A phenylalanine on one helix of the target, with a glutamate a turn away and arginines nearby, is the most distinctive residue of this site, where greasy and charged side chains share one surface. The target was a DNA-binding protein, or possibly one domain of it, and the binder was a 90-residue helical minibinder. All structures and binding effects here are model predictions, so experiments might show something different.

Target sequence: MARDHIRWAHGSLREAGEALRRKDYPRTVRRAQECVELSVKAVLRALGVEYPKEHDVSDVLRDLHIDLPSWFEDALPRIADIMAKITPQRGPAMYGIEGQLKPAGVIFSREDALRAFVDAEFVYGQCSKFLEDWFR

Starting binder: GLSAAEREQKEQTIENVEIFLEVFFDEDEELAENIEEAIDKLRRAKTKKEVKEAVEEFLNKIKNKELREELASSDSFAELIEQLKEFYPD

Modelled complex:
Amino acid sequence: MARDHIRWAHGSLREAGEALRRKDYPRTVRRAQECVELSVKAVLRALGVEYPKEHDVSDVLRDLHIDLPSWFEDALPRIADIMAKITPQRGPAMYGIEGQLKPAGVIFSREDALRAFVDAEFVYGQCSKFLEDWFR
Amino acid sequence: GLSAAEREQKEQTIENVEIFLEVFFDEDEELAENIEEAIDKLRRAKTKKEVKEAVEEFLNKIKNKELREELASSDSFAELIEQLKEFYPD
Repeated sequence: MARDHIRWAHGSLREAGEALRRKDYPRTVRRAQECVELSVKAVLRALGVEYPKEHDVSDVLRDLHIDLPSWFEDALPRIADIMAKITPQRGPAMYGIEGQLKPAGVIFSREDALRAFVDAEFVYGQCSKFLEDWFR
Repeated sequence: GLSAAEREQKEQTIENVEIFLEVFFDEDEELAENIEEAIDKLRRAKTKKEVKEAVEEFLNKIKNKELREELASSDSFAELIEQLKEFYPD
């Protein structure tokens, strides 16, 4: 389960990069959000930590009471902040802003997509490294 | 040295730096060669200092002051470079 999630997270990150090259900024943000969500959930599954059926489980990360490597423990606040920030963008990235009839392409700039991409890269990198050490 | 998995992740991060720069400068053909040169230097770098030097050399080749300052002050770019530096010794 955890290895499947982190493998899919890697795929989402690569798809985010491909979308970014095409200047498809809404898709970049959607794939980046998927990468972050799958990466975090892969870690929680590996640790045996239960979490609600929600896209944003950053509160679970903040409340972890498990002995973790210091480098990963130090990264958790930033991972949680990224997840909390990027998850609300999921709806606008797919459908635009409802009620305002704004399409997703109008809402997201190049800078928004670059930020989401780099945030997803960080989260995936930290989670993947942790999981490699965990399953060694 | 880096494990096989770590070498793969390093290469992926370098590719992501290339994507970032290509997207940032898409319409500037003068910089396309400079981007390739910077990526080659990152692949050959042996230390965090050499990574920093490769990035600074690239920034110095950007003649448009506004674009140079935009990239140099970009938090997302700086964070991506810091992620890359984790694969290099001091």

At the start, the binder's first helix laid Asn16 and Ile19 against that phenylalanine, the target's Phe117, and Phe20 against target Leu114 and Val118. Its fifth helix brought Ser76, Glu79, Leu80 and Gln83 to the target's Arg78 and the stretch from Arg115 to Phe122. Every mutation below was in the binder, and each mutant was built on the current lead and compared with it.

## Mutant 1: Ser76Ala

Given Ser76Ala, predicted binding to the target rose. Ser76, in the fifth helix, had rested against target Arg115 and Val118, and alanine kept the same neighbors, so the contacts alone did not explain the gain. A plausible reading is that a methyl group suited the valine and the arginine's hydrocarbon stem better than a hydroxyl with no hydrogen-bond partner on the target. Alanine also favors helices more than serine does. This mutant became the current lead.

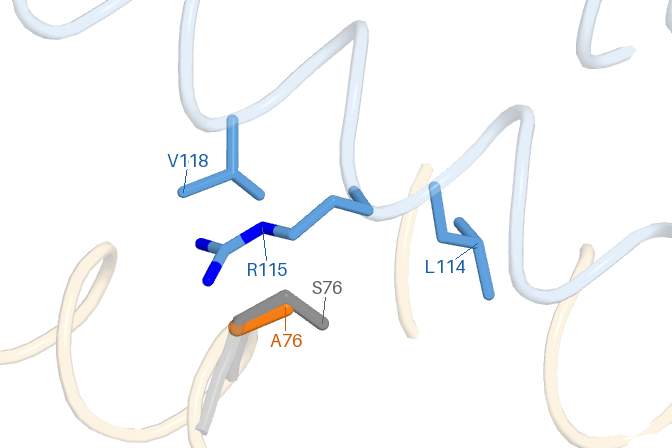
Ser76Ala beside target Leu114, Arg115 and Val118, with the old side chain in gray, the new one in orange and the target's residues in blue. Each close-up shows one of several predicted models, with close polar atoms joined by dashes; only those that persist from model to model count as bonds in the text.

## Mutant 2: Val23Ala and Phe24Ala

Next came Val23Ala with Phe24Ala, and modelled binding was essentially unaffected. Near the end of the first helix, Val23 had touched target Leu20, Arg110 and Leu114, whereas alanine reached only Leu20. Position 24 hydrogen-bonded to target Arg110 through its backbone, which alanine could do just as well. Neither large side chain appeared essential, but the pair was not kept.

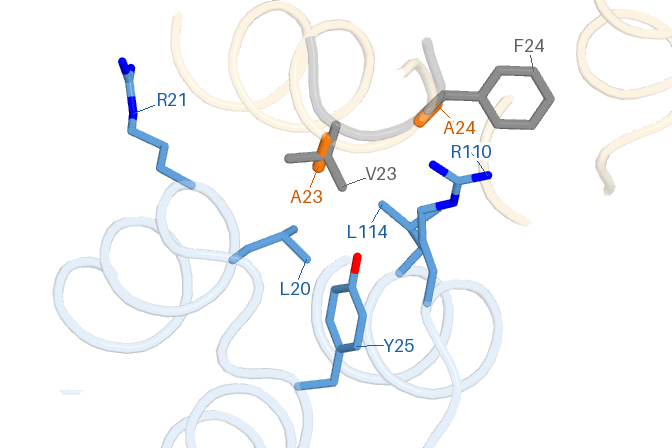
Val23Ala and Phe24Ala with target Leu20, Arg21, Tyr25, Arg110 and Leu114.

## Mutant 3: Gln9Leu

Placed in the current lead, Gln9Leu seemed strongly unfavorable to predicted binding. Gln9, early in the first helix, had hydrogen-bonded to target Ser128. Leucine, similar in size but unable to make that bond, found no lasting partner, and the binder settled in a different pose. The amide may have helped to locate this end of the helix, so that losing it cost more than one bond. Gln9 stayed.

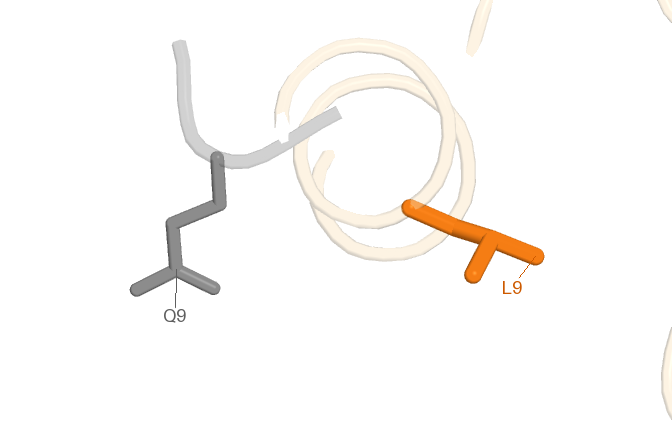
Gln9Leu, with the old binder laid onto the new pose and no target residue near enough to draw.

## Mutant 4: Gln12Val

With Gln12Val, computed binding dropped. In the current lead, Gln12 reached from the first helix to hydrogen-bond with target His10, while valine only grazed His10 and Glu121. A short, purely nonpolar side chain was probably a poor match for these polar neighbors, and valine's branching is also unhelpful in a helix. The mutation was discarded.

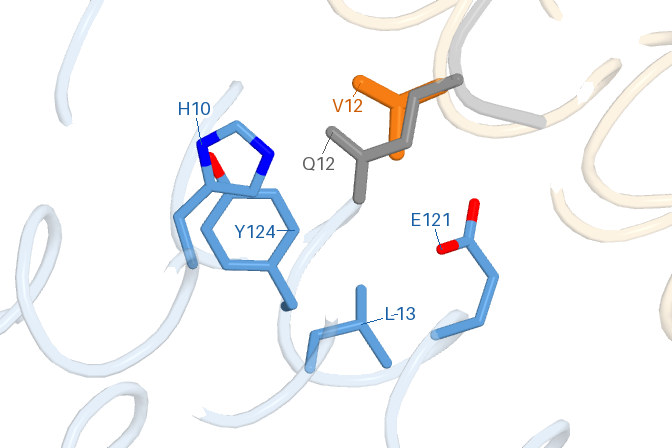
Gln12Val among target His10, Leu13, Glu121 and Tyr124.

## Mutant 5: Gln12Thr and Asp26Ser

Here Gln12Thr was paired with Asp26Ser, and predicted binding was about unchanged. Threonine gave up the hydrogen bond to target His10 and, like valine, merely brushed His10 and Glu121. In the loop after the first helix, serine traded Asp26's salt bridge with target Lys23 for a glancing contact.

Neither polar link was therefore indispensable. Threonine has nearly the shape of valine, so its hydroxyl may have made it more tolerable in these surroundings, although the second mutation clouded that comparison. The current lead was retained.

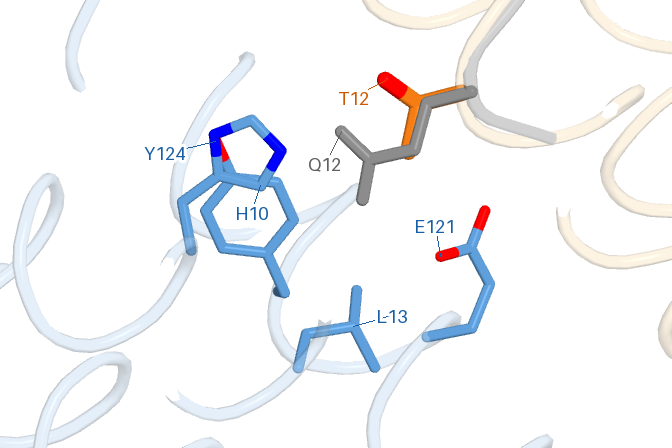
Gln12Thr among target His10, Leu13, Glu121 and Tyr124.

## Mutant 6: Gln83Leu

Gln83Leu appeared highly unfavorable to modelled binding. From the fifth helix, Gln83 had hydrogen-bonded to the backbone of target Val118 and Phe122 while lying against Phe122. Leucine might look a natural partner for an aromatic ring, but it held no consistent contact and the binder took up another pose. The polar tip of glutamine probably helped set the position of this helix. Gln83 was kept.

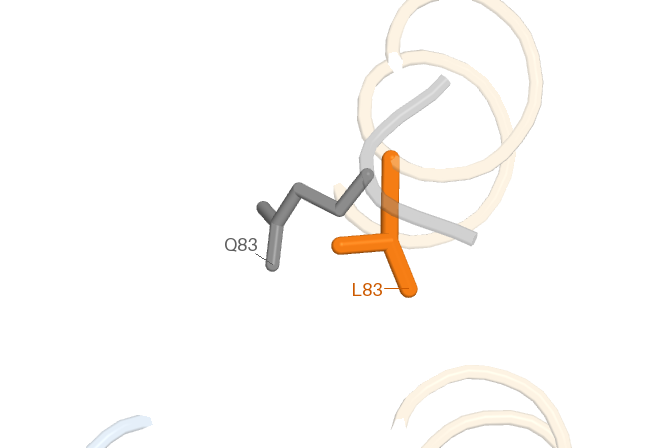
Gln83Leu, with the old binder superimposed on the new pose and no target residue within drawing range.

## Mutant 7: Ile62Val

Predicted binding stayed level with Ile62Val. This loop position had no persistent contact with the target as either residue. Removing a methyl group away from the interface would be expected to matter little unless it disturbed the fold. The mutation was not carried forward.

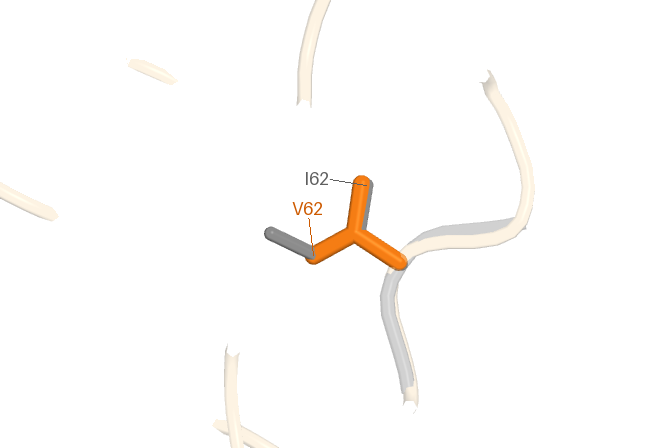
Ile62Val, with no target residue close enough to be shown.

## Mutant 8: Glu27Tyr and Glu79Arg

This mutant combined Glu27Tyr and Glu79Arg, which greatly diminished computed binding. Glu27, in a loop, had only skimmed target Arg21. Glu79, in the fifth helix, had formed salt bridges with target Arg78 and Arg115, though it also lay near the like-charged Asp119. The mutant could not be placed reliably, so its new contacts were unknown. Putting an arginine between two target arginines was the likelier problem, but the tyrosine could not be ruled out. Both were dropped.

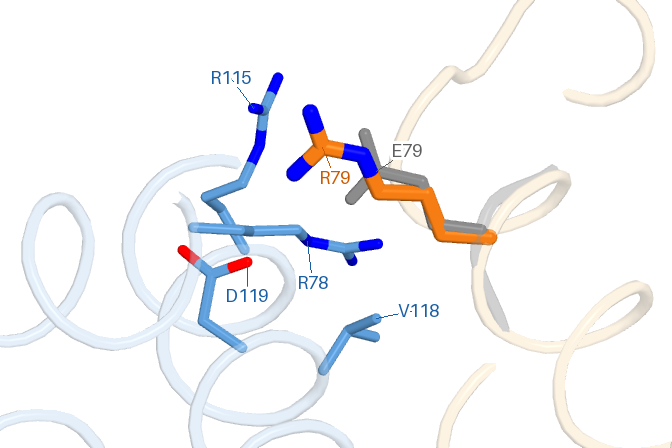
Glu79Arg with target Arg78, Arg115, Val118 and Asp119.

## Mutant 9: Gln12Pro

In the current lead, Gln12Pro seemed unfavorable to predicted binding. The hydrogen bond to target His10 disappeared, and proline made no regular contact in its place. Since the threonine mutant had managed without that bond, the cost more likely came from proline's lack of a polar group or its tendency to distort a helix. Gln12 remained.

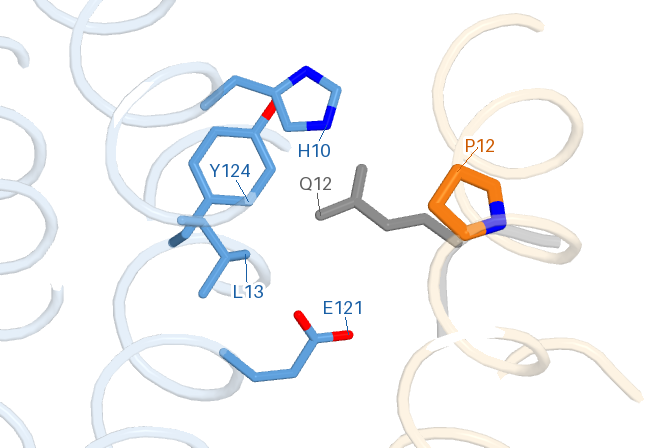
Gln12Pro among target His10, Leu13, Glu121 and Tyr124.

## Mutant 10: Glu27Thr

Given Glu27Thr, modelled binding held roughly steady. The loop glutamate had been in only marginal contact with target Arg21, and threonine lost even that. An acid near an arginine evidently need not contribute much if the two hardly meet. The current lead did not change.

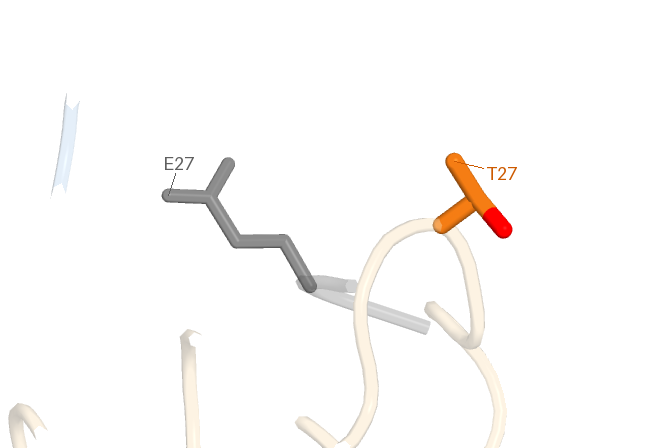
Glu27Thr, with the old binder laid onto the new pose and no target residue near enough to draw.

## Mutant 11: Ser3Thr and Asp26Pro

Ser3Thr and Asp26Pro were examined together, and predicted binding was severely reduced. Ser3, in the loop at the binder's N-terminus, had just brushed target Arg136, and Asp26 had paired with target Lys23. No trustworthy pose emerged for the mutant. That salt bridge had already been lost without harm in the Asp26Ser mutant, so proline's restriction of the loop backbone was a more plausible cause, though Ser3Thr was never tested alone. Neither was kept.

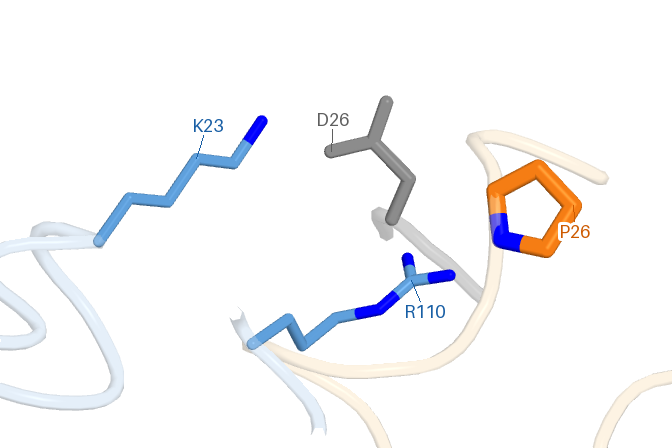
Asp26Pro near target Lys23 and Arg110, with the mutant laid onto the earlier design's pose.

## Mutant 12: Asp75Phe

Asp75Phe looked very unfavorable to computed binding. Asp75, in the fifth helix, had made only faint contact with target Arg115. The mutant bound in a different pose, with phenylalanine against target Arg14 and a backbone hydrogen bond to target Glu15. These contacts belonged to a rearranged complex and were not additions to the original one. Perhaps the large ring fitted poorly at the old rim, or the acid had mattered more than its light contact suggested. Asp75 stayed.

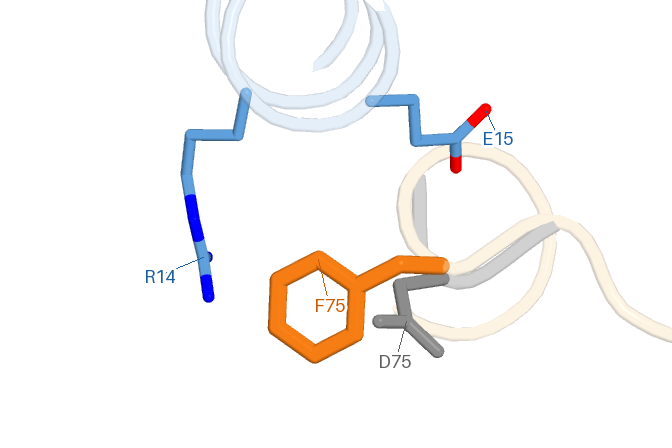
Asp75Phe with target Arg14 and Glu15, the old binder overlaid on the new pose.

## Mutant 13: Gln12Asn and Phe24Glu

With Gln12Asn and Phe24Glu, predicted binding fell steeply. The original residues had hydrogen-bonded to target His10 and, through the backbone, to target Arg110, but the mutant's placement was too uncertain to say what replaced those bonds. Both positions had tolerated other substitutions, so the old contacts offered no clear explanation. Asparagine is a weak helix former, and glutamate added charge to an already acidic stretch of the binder. Either could have contributed, and both were discarded.

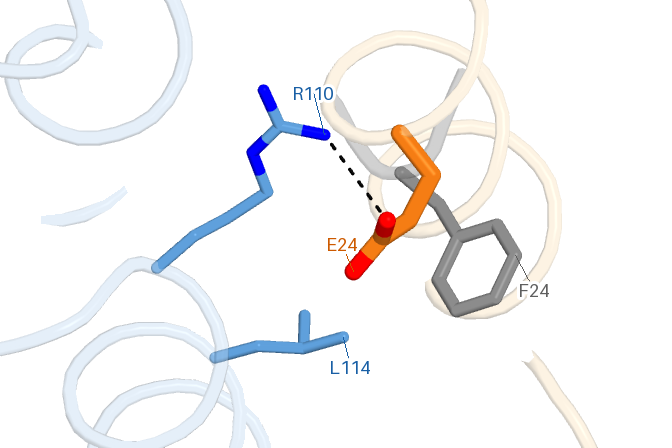
Phe24Glu beside target Arg110 and Leu114.

## Mutant 14: Ile19Val and Glu79Lys

Here Ile19Val accompanied Glu79Lys, and modelled binding was much diminished. Ile19, in the first helix, had nestled among target Gly17, Leu20, Arg21 and Phe117, while the shorter valine kept only Leu20 and Arg21. Lysine lost the salt bridges to target Arg78 and Arg115 and lay against Arg78, positive charge beside positive charge. Thinner packing and repulsion were both credible causes and could not be separated. The current lead stood.

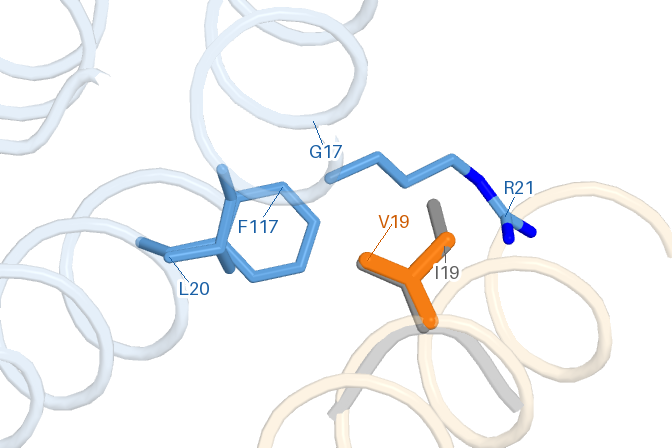
Ile19Val with target Gly17, Leu20, Arg21 and Phe117.

## Mutant 15: Val23Ala and Glu79Asp

Added to the current lead, Val23Ala and Glu79Asp seemed favorable to predicted binding. As before, Ala23 retained target Leu20 and let go of Arg110 and Leu114. Aspartate preserved the salt bridges with target Arg78 and Arg115, and it no longer sat close to target Asp119.

The shorter acid may thus have kept the attraction while shedding a repulsion. Val23Ala had appeared in a neutral pair earlier, which fits that reading, but neither mutation was tested alone and the gain belonged to the combination. This mutant became the current lead.

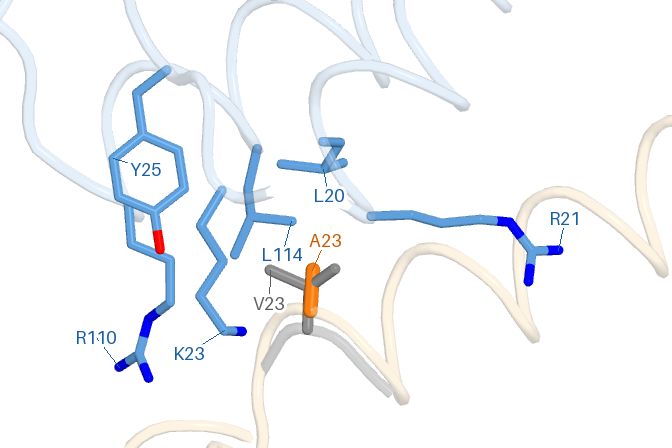
Val23Ala with target Leu20, Arg21, Lys23, Tyr25, Arg110 and Leu114.

## Mutant 16: Glu22Tyr and Asp79Gln

Given Glu22Tyr and Asp79Gln, computed binding dropped sharply. Glu22, in the first helix, had formed a salt bridge with target Arg21, and tyrosine made no stable contact. Gln79 still hydrogen-bonded to target Arg78 and Arg115 and leaned on Arg78, but it carried no charge. The binder's Gln83 also regained a hydrogen bond to the backbone of target Phe122. Neutral hydrogen bonds apparently did not make up for the lost ion pairs, though which mutation cost more was unresolved. Neither was adopted.

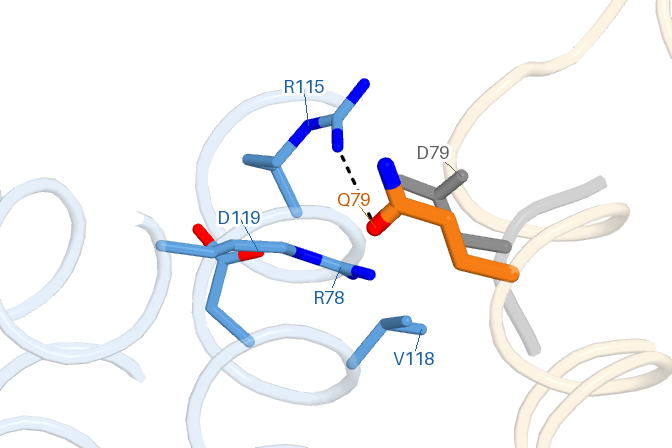
Asp79Gln with target Arg78, Arg115, Val118 and Asp119.

## What the target wanted

The best design overall was mutant 15, carrying Val23Ala, Ser76Ala and Glu79Asp. It was predicted to bind better than the starting binder, with a confidently modelled interface.

Final binder: GLSAAEREQKEQTIENVEIFLEAFFDEDEELAENIEEAIDKLRRAKTKKEVKEAVEEFLNKIKNKELREELASSDAFADLIEQLKEFYPD

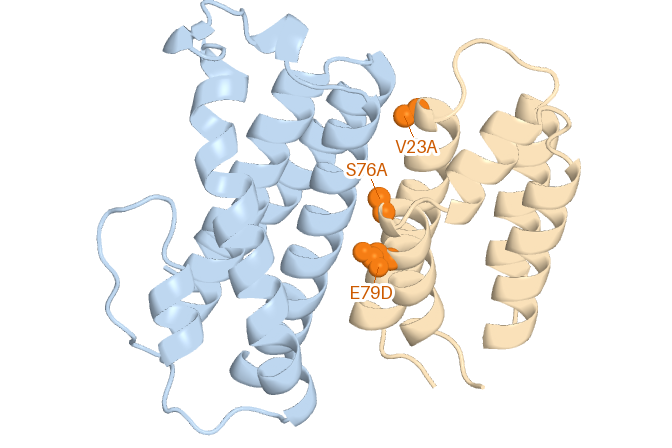
The whole final complex, with the target in pale blue, the binder in pale orange and the side chains that differ from the start as orange spheres.

The predictions favored a nonpolar center, with binder Ile19 against target Gly17, Leu20, Arg21 and Phe117, and binder Phe20, Ala76 and Leu80 around target Val118. Of these, only position 76 was tested alone, and there alanine beat serine. Around that center they favored glutamine at binder positions 9 and 83, facing target Ser128 and Phe122, and a polar residue, glutamine or perhaps threonine, at 12. Binder Thr13 and Asn16 hydrogen-bonded to target Glu121 but were never varied.

The target's arginines appeared to call for acids: binder Glu22 for Arg21, the untested Glu70 for Arg110, and position 79 for Arg78 and Arg115, where the best design had aspartate. Every mutant without an acid at 79 fared far worse, although each carried a second mutation. Alanine at binder positions 23 and 24, serine at 26, threonine at 27 and valine at 62 were tolerated.

The predictions argued against leucine at 9 or 83, valine or proline at 12, and phenylalanine at 75. On the weaker evidence of paired mutations, they also argued against proline at 26, asparagine at 12 together with glutamate at 24, and a positive charge at 79.